# An antibody Fv against a bacterial RNA-binding protein

The binder covered a mixed surface of a bacterial RNA-binding protein: a helix and the loop after it, neighboring strands, and the C-terminal tail. Every structure and every effect on binding described here was predicted by computation, and none was measured.

Target sequence: MVELEKVLLNLVTPMVEEANSLDVRQMPSLNENEIILYVYAKSEDVARLIGRQGSMASALRQMMSIASRIEDKKITIKFETLTL

Starting Fv: VH: QVQLVQSGAEVKKPGSSVKVSCKASGYGFTYNAVHWVRQAPGQGLEWIGYIIPGVDFIEYNQNFKDKATITADESTNTAYMELSSLRSEDTAFYFCARQESPNVYWGQGTTVTVSS VL: DIQLTQSPSSLSASVGDRVTMSCKSSQSLTLSNNGKNVLAWYQQKPGKAPKLLIYWGSTLQSGVPSRFSGSGSGTDFTLTISSLQPEDIATYYCHQGFPQPTFGGGTKLEIK

The two are predicted to dock like this:
Amino acid sequence: MVELEKVLLNLVTPMVEEANSLDVRQMPSLNENEIILYVYAKSEDVARLIGRQGSMASALRQMMSIASRIEDKKITIKFETLTL
Amino acid sequence: QVQLVQSGAEVKKPGSSVKVSCKASGYGFTYNAVHWVRQAPGQGLEWIGYIIPGVDFIEYNQNFKDKATITADESTNTAYMELSSLRSEDTAFYFCARQESPNVYWGQGTTVTVSS
Amino acid sequence: DIQLTQSPSSLSASVGDRVTMSCKSSQSLTLSNNGKNVLAWYQQKPGKAPKLLIYWGSTLQSGVPSRFSGSGSGTDFTLTISSLQPEDIATYYCHQGFPQPTFGGGTKLEIK
Repeated sequence: MVELEKVLLNLVTPMVEEANSLDVRQMPSLNENEIILYVYAKSEDVARLIGRQGSMASALRQMMSIASRIEDKKITIKFETLTL
Repeated sequence: QVQLVQSGAEVKKPGSSVKVSCKASGYGFTYNAVHWVRQAPGQGLEWIGYIIPGVDFIEYNQNFKDKATITADESTNTAYMELSSLRSEDTAFYFCARQESPNVYWGQGTTVTVSS
Repeated sequence: DIQLTQSPSSLSASVGDRVTMSCKSSQSLTLSNNGKNVLAWYQQKPGKAPKLLIYWGSTLQSGVPSRFSGSGSGTDFTLTISSLQPEDIATYYCHQGFPQPTFGGGTKLEIK
């Protein structure tokens, strides 16, 4: 399969302050028309990736839709924090 | 220099509610997670939840989803935790902690005592 | 949820002793991308807020004495104090930082 985890990781890496805490994983979905990608980052970087009113998260979802060659599937991006 | 100052001790009756505040001084309130942690007398640390001010991101420990409500006010650099339907087992020290990686800053703690 | 089990629950040692304590996780705490462990160690002295000692499993926080060290990977982690000092009387907690963060039950350290 196209390595969507690596595509998203490469897309978000320049946007974060601490890339060495960054991780992207594809998770199982019960919906065959959906691909779920989780982005793990420190809370400050999660805030950057979401942005006010979700503006940055929306842009990331659009870029993944364009960059992906997977037809007819919705890409869902979820953010989770890593804490100290 | 970051300081977290919590509101003062509270003595409450069972069934009531309490709202604990956590005011951050210095810069950098928005986008830094504020955690709430409790410690019952003689017991260990128990994570309640956290909020990232400035974005719509709040996480709760499942055991506290019906007990705690966490909010933040960016205009005053203050996070809040409200505990509802208080019971005697909610008697504890309640800490706020702010993560500004790799640093974690802690408030001084707020004692909440629930007794009839 | 990720469970953390600390052992021993209490520990007594003399000044100058090398002290170790264990934290075991029910799931791996290792990030697949870079191999870092999302595991911290906290010190809590009576009547005080916890203090971060070690993060990423082995990275010493600024201002923490070098006698403290963290080791381990995956599910098994150890906090070591190379030469115990009187001021190290405290309870030590491990903490895992994945989305539902949790603390271990603690190890209470006493000085003989």

Binder residues are marked VH or VL and numbered sequentially along each chain. At the start, CDR-H1 and CDR-H2 lay against the target helix around Ser43 to Ile50, while CDR-L1 met target Asn20 to Asp23. CDR-H3, CDR-L3 and nearby framework residues surrounded the target's tail, Leu82 to Leu84.

## The helix and the strands

VH Y31K was predicted to be neutral. Lysine rested against target Ala47 just as tyrosine had, although it brought a positive charge near target Arg48. The ring seemed to offer no net advantage in this setting, and the starting design remained the running best.

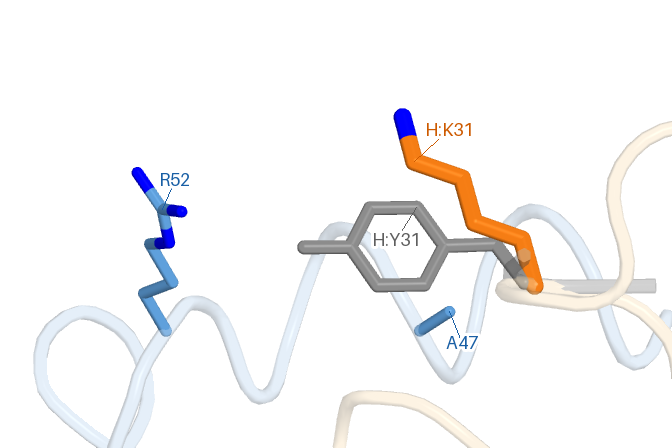
VH Y31K is shown near target Ala47 and Arg52, with the old side chain gray, the new one orange and target residues blue. Only one of the repeated predictions is pictured each time, with dashes for its possible hydrogen bonds; some don't hold up in repeat predictions, and the text doesn't count them.

VL F98S was predicted to be deleterious and was dropped. Phenylalanine had packed against target Leu82, whereas serine hydrogen-bonded to target Tyr40. The binder also shifted on the target, and VH Tyr50 lost its hydrogen bond to target Thr81. The new polar contact apparently did not repay these changes.

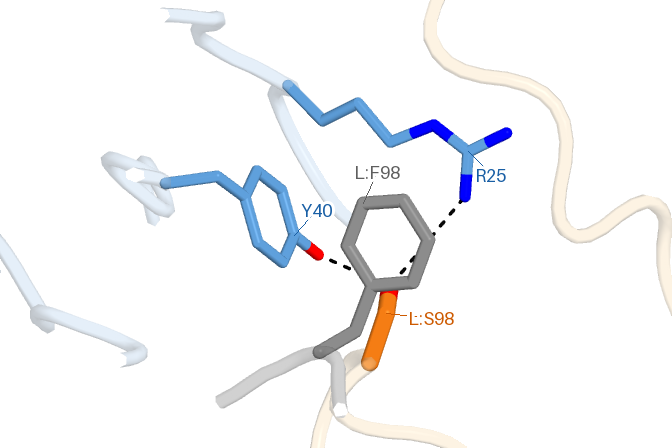
VL F98S is shown with target Arg25 and Tyr40, the old binder superimposed on the new pose.

VH G54Y was expected to enhance affinity. Glycine had only grazed target Arg52, but tyrosine lay against it and formed a hydrogen bond to it through the backbone. An aromatic face suits the long side chain and flat charged group of arginine. Nearby, VH Tyr31 gained packing with target Glu44 and Arg48. This variant became the running best.

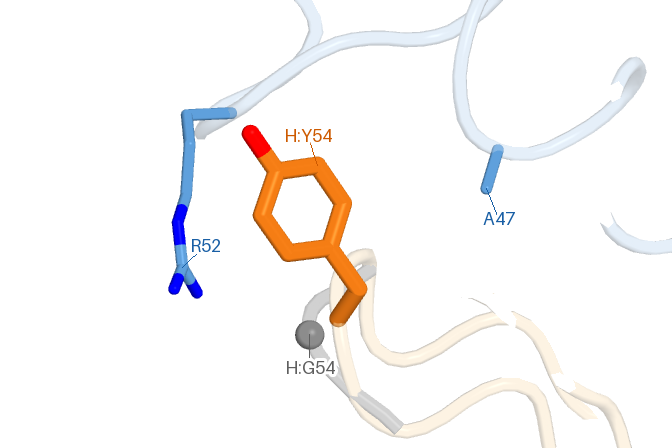
VH G54Y appears beside target Ala47 and Arg52.

The calculation favored VL P99T, which was also carried forward. Proline had packed against target Tyr40 and Glu80, while threonine scarcely reached Glu80, so the benefit probably arose elsewhere. VL Thr30 and Ser32 gained hydrogen bonds to target Arg25, the serine giving up one to target Asp23, and VL Phe98 settled against the same arginine. Removing the rigid proline may have let the loops adjust.

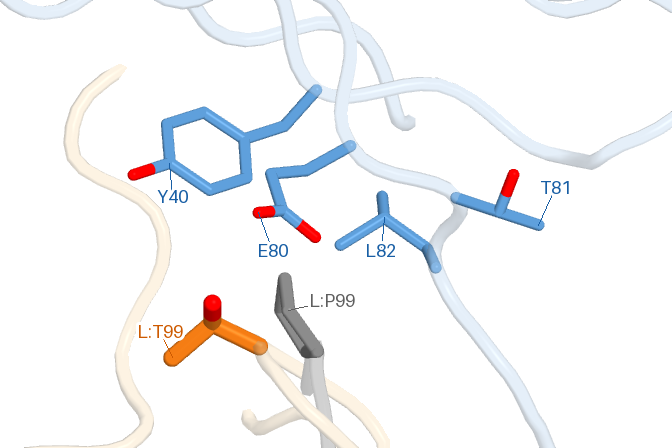
VL P99T is drawn with target Tyr40, Glu80, Thr81 and Leu82.

## CDR-L3 between the strands and the tail

VL F98L was expected to reduce affinity. In the running best, phenylalanine lay against both target Arg25 and Tyr40. Leucine kept the Tyr40 contact and added a backbone hydrogen bond there, but it lost Arg25, as did VL Ser32. The smaller side chain seemed to cover this surface less well.

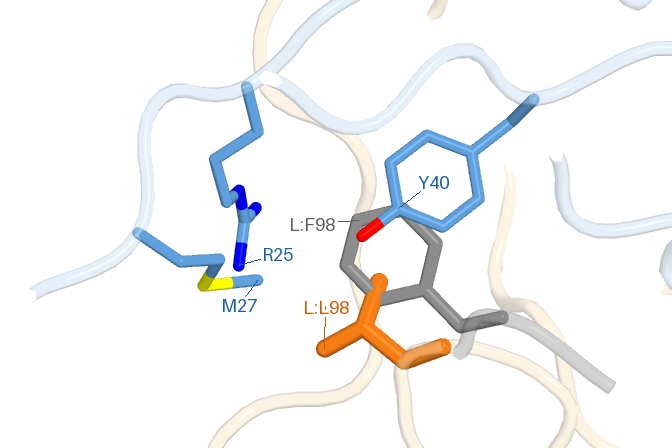
VL F98L is shown with target Arg25, Met27 and Tyr40, the old binder overlaid on the new pose.

With VL F98I, the Fv was less likely to bind, by the model. Isoleucine retained packing with target Arg25 and Tyr40 and gained a backbone hydrogen bond to the latter, so its own contacts did not explain the result. Farther away, VH Asn32 and Ile52 lost packing with the target helix. A flat ring may have seated the whole Fv better, and phenylalanine stayed.

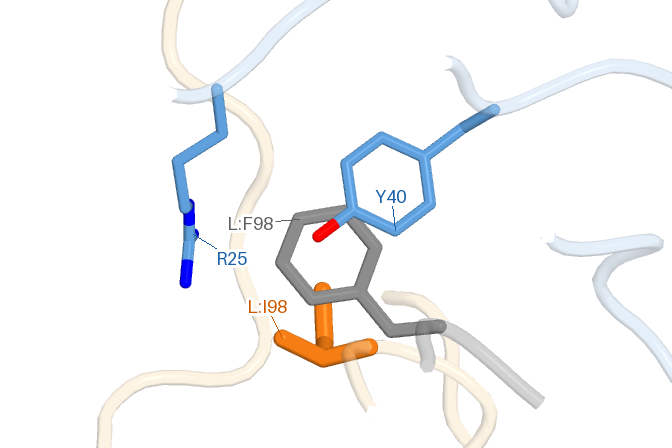
VL F98I is shown with target Arg25 and Tyr40, the old binder aligned to the new pose.

VL H95W was predicted to be tolerated, with no clear gain. Like histidine, tryptophan packed against target Thr83 and Leu84 and hydrogen-bonded to the Leu84 backbone. It added a hydrogen bond to Thr83, while VL Pro101 lost contact with that residue. Either nitrogen-bearing ring appeared adequate, and the running best kept histidine.

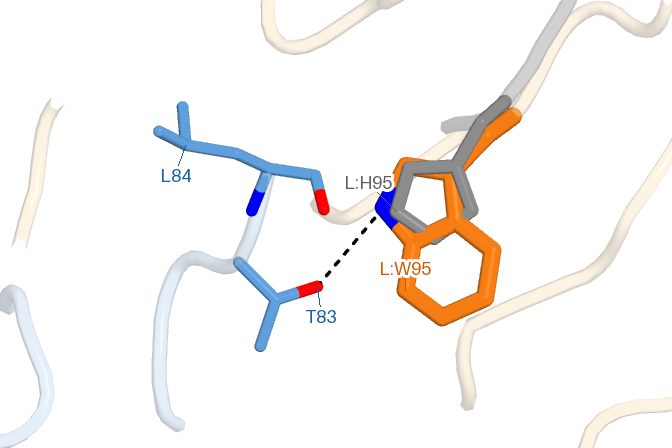
VL H95W appears next to target Thr83 and Leu84.

## CDR-H2 against the helix

VH I52S was predicted to be severely damaging. Isoleucine had fitted against target Ser43 and Val46, whereas serine merely brushed target Ala47. VH Phe57 also lost its contact with target Phe79. A small polar side chain probably left this largely nonpolar patch underfilled and the neighboring ring unsupported.

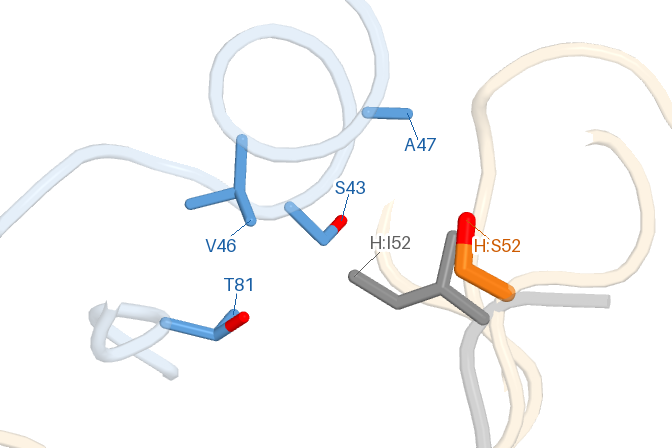
VH I52S is drawn with target Ser43, Val46, Ala47 and Thr81.

VH F57L was disfavored by the calculation. The phenyl ring had reached target Ile50 and Phe79, but leucine made only glancing contact with target Val46 and Ile50. Since both side chains are hydrophobic, the difference likely lay in reach and shape. Neither of these CDR-H2 substitutions was kept.

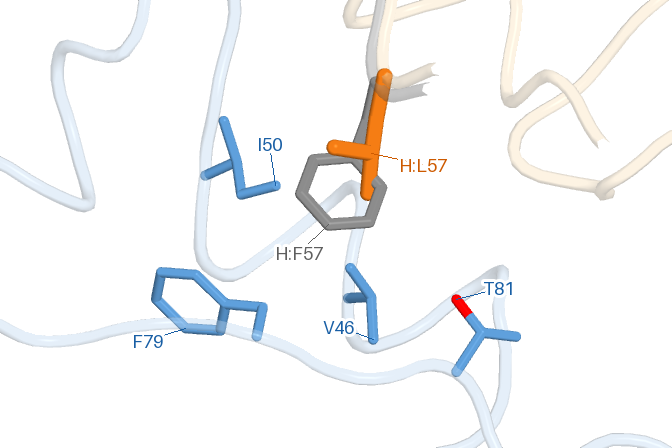
VH F57L is shown among target Val46, Ile50, Phe79 and Thr81.

## The VL loops along the strands

VL F98S, now made on the VH G54Y/VL P99T background, was predicted to be strongly deleterious. Packing against target Arg25 and Tyr40 gave way to hydrogen bonds with the same residues. VH Ala33 and His35 also lost their respective contacts with target Ser43 and Thr83. As before, hydrogen bonding seemed a poor replacement for the aromatic surface.

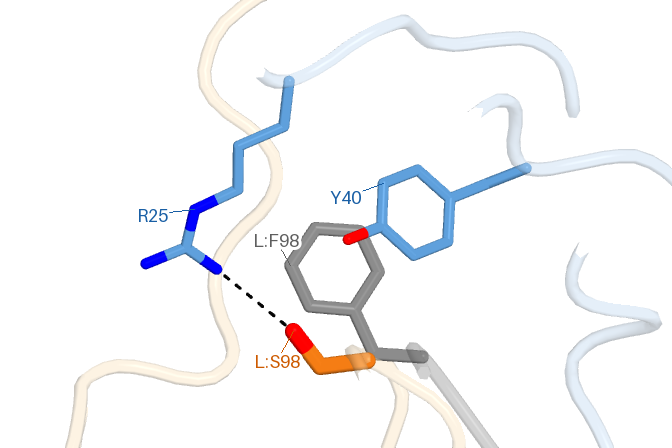
VL F98S appears with target Arg25 and Tyr40, the old binder laid over the new pose.

VL G97Q was expected to reduce affinity greatly. Glycine had formed a main-chain hydrogen bond with the backbone of target Thr83. Glutamine lost it, although it hydrogen-bonded to target Thr81 and Leu84 and packed against Thr81 and Thr83. VH Ala33, His35 and Tyr50 lost contacts too. Making room for a side chain probably disturbed the seating of the tail, and glycine was retained.

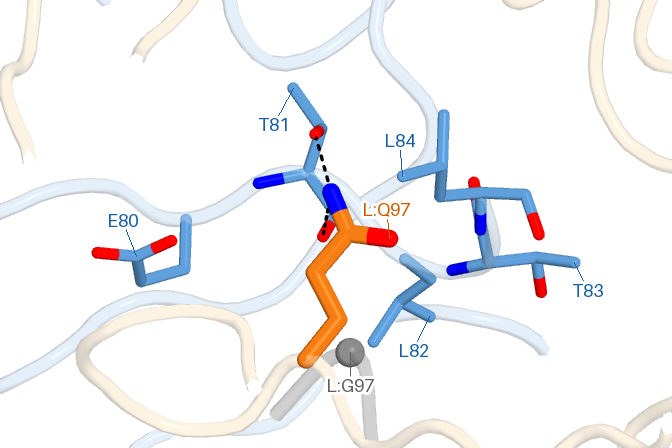
VL G97Q is shown along target Glu80 to Leu84, the old binder superimposed on the new pose.

VL S32E was predicted to be damaging and was set aside. Serine had hydrogen-bonded to target Arg25. Glutamate might have paired with that positive charge, but it only packed against the arginine and came close to target Glu5. The backbone hydrogen bond to target Asp23 survived, leaving the lost side-chain bond and charge repulsion as plausible causes.

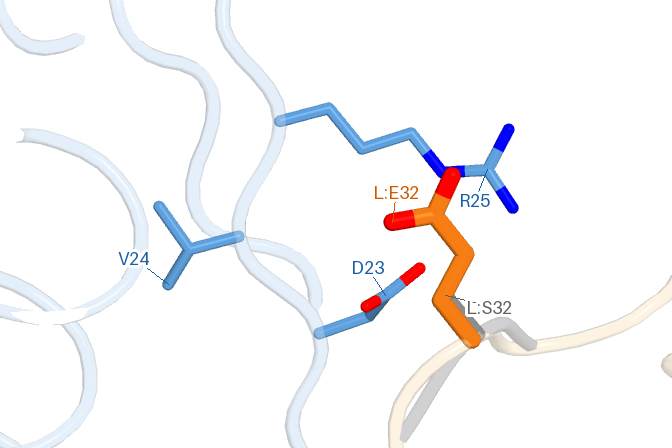
VL S32E is drawn beside target Asp23, Val24 and Arg25.

The calculation strongly disfavored VL L31Y. Leucine had touched both target Asp23 and Leu82, linking a strand to the tail. Tyrosine lost Leu82, packed against target Ser21, Asp23 and Tyr40, and hydrogen-bonded to the Ser21 backbone. Its bulk may have displaced its neighbors, since VL Trp56 lost target Ser21 and VL Phe98 lost target Tyr40.

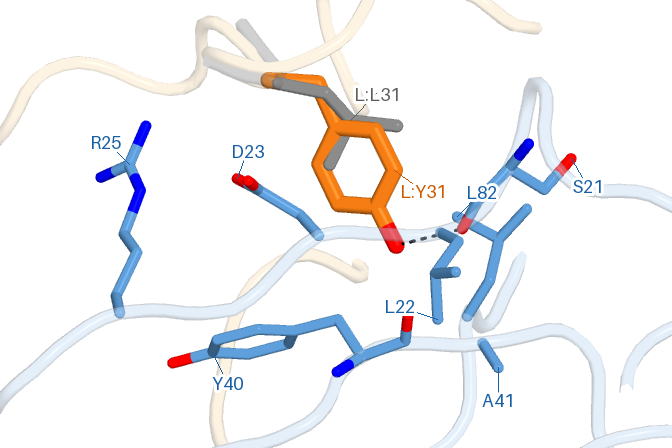
VL L31Y is shown with nearby target residues, including Ser21, Asp23, Tyr40 and Leu82.

VL L31S made the Fv much less likely to bind, by the model. Serine stayed against target Asp23 and hydrogen-bonded to it, but did not reach target Leu82. Both the larger and the smaller replacement thus gave up Leu82, and both broke the bond between VL Ser32 and target Arg25. A medium-sized nonpolar side chain seemed to fit best, so leucine remained.

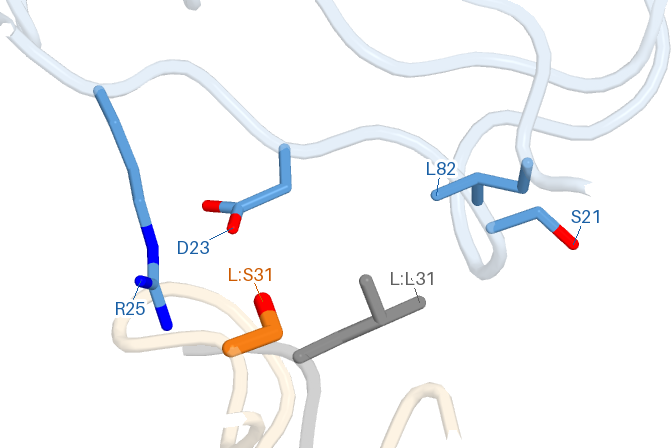
VL L31S appears with target Ser21, Asp23, Arg25 and Leu82.

## The VH loops from the tail to the helix

VH Q99R was predicted to be deleterious. Glutamine had hydrogen-bonded to the backbone of target Leu82 and Leu84 and packed against target Thr83 and Leu84. Arginine held only Leu84, and VH Val104 and VL Tyr55 lost their packing with that residue. The compact amide, able both to donate and to accept hydrogen bonds, probably suited this enclosed site better, and it was retained.

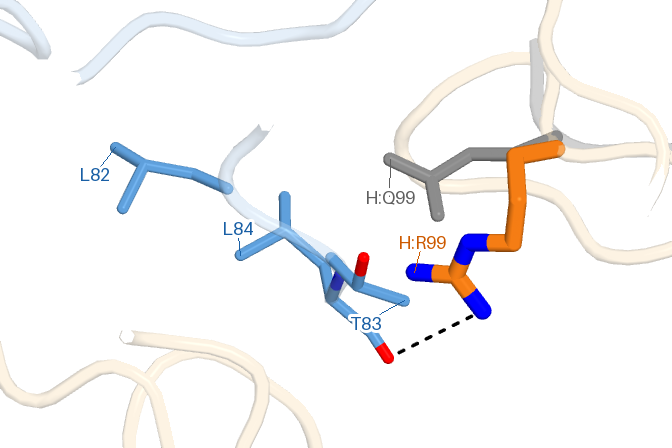
VH Q99R is drawn with target Leu82, Thr83 and Leu84.

For VH Y54D, a large reduction in affinity was expected. Although its charge complemented target Arg52, aspartate made no stable contact with the target, forfeiting both the packing and the backbone hydrogen bond seen with tyrosine. Together with the earlier glycine, this suggested that the position needed a broad side chain able to reach the arginine. Tyrosine stayed.

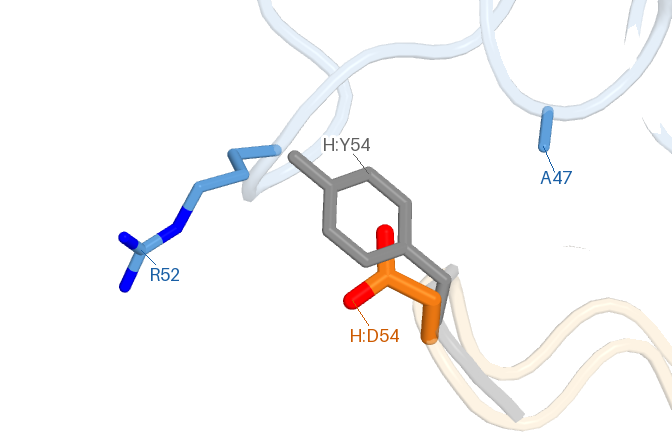
VH Y54D is shown near target Ala47 and Arg52.

VH Y31K, now made on the VH G54Y/VL P99T background, was predicted to be advantageous and became the running best. Tyrosine had packed against target Glu44, Ala47 and Arg48. Lysine kept the Glu44 and Ala47 contacts, and its backbone hydrogen-bonded to target Ser43 and Glu44, apparently outweighing the nearby like charge of Arg48. Those bonds had not appeared when the same substitution was made in the starting design, which may explain why its value depended on context.

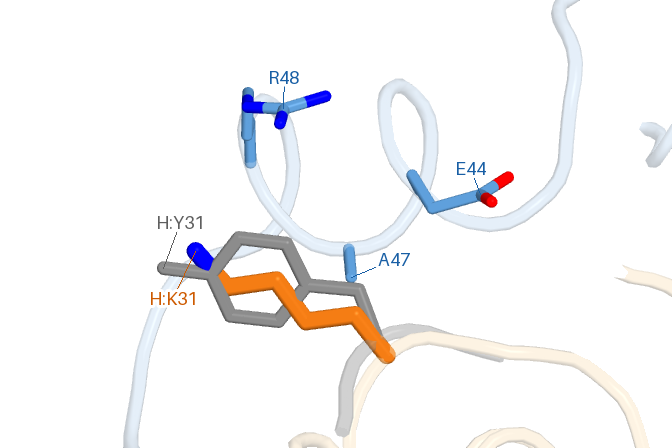
VH Y31K appears beside target Glu44, Ala47 and Arg48.

VH N32H was predicted to be neutral and was not adopted. Asparagine and histidine each hydrogen-bonded to target Glu44 and packed against it. Both can donate a hydrogen bond to a carboxylate, which probably made them interchangeable here.

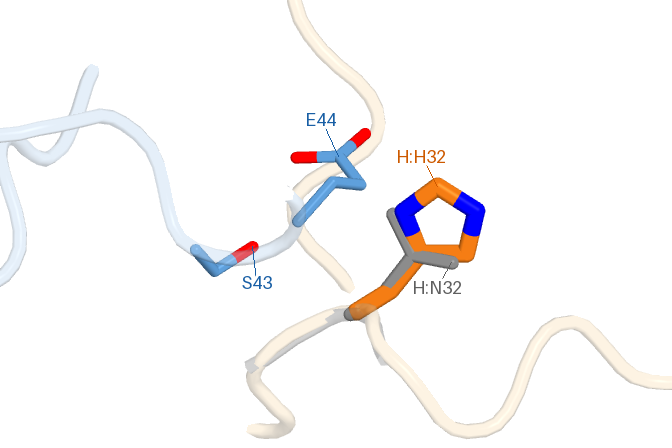
VH N32H is drawn with target Ser43 and Glu44.

## The whole interface

The best design overall carried VH Y31K/G54Y and VL P99T. The calculation strongly favored it over the starting Fv, and its interface was predicted with confidence.

Final Fv: VH: QVQLVQSGAEVKKPGSSVKVSCKASGYGFTKNAVHWVRQAPGQGLEWIGYIIPYVDFIEYNQNFKDKATITADESTNTAYMELSSLRSEDTAFYFCARQESPNVYWGQGTTVTVSS VL: DIQLTQSPSSLSASVGDRVTMSCKSSQSLTLSNNGKNVLAWYQQKPGKAPKLLIYWGSTLQSGVPSRFSGSGSGTDFTLTISSLQPEDIATYYCHQGFTQPTFGGGTKLEIK

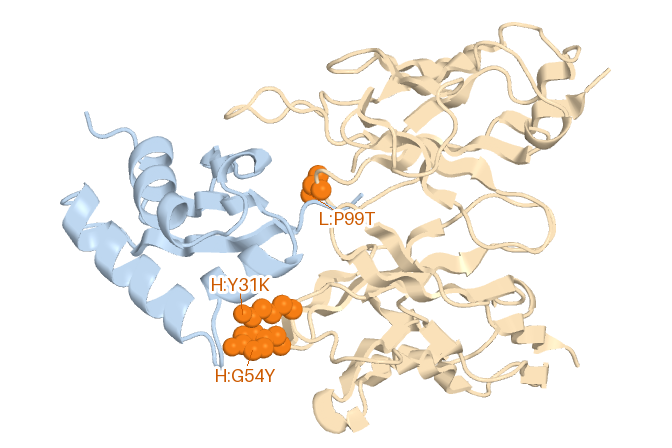
The final complex is shown with the target pale blue, the binder pale orange and the side chains that differ from the start as orange spheres.

On the target's helix and adjoining loop, the predictions favored substantial packing groups: VH Ile52 against target Val46, VH Phe57 against target Ile50 and Phe79, and VH Tyr54 against target Arg52. Near target Ser43 and Glu44, they favored lysine at VH 31 once the other substitutions were present, and accepted asparagine or histidine at VH 32.

Along the strands, they favored an aromatic ring at VL 98 over target Arg25 and Tyr40, a small hydrogen-bonding serine at VL 32, and threonine over proline at VL 99. The tail was best held by leucine at VL 31, glycine at VL 97, glutamine at VH 99, and histidine or tryptophan at VL 95.

The predictions argued against shrinking the packing residues, enlarging VL 31, VL 97 or VH 99, and adding an acidic residue simply because a target arginine lay nearby. New hydrogen bonds were generally a poor trade when they came at the expense of close nonpolar fit.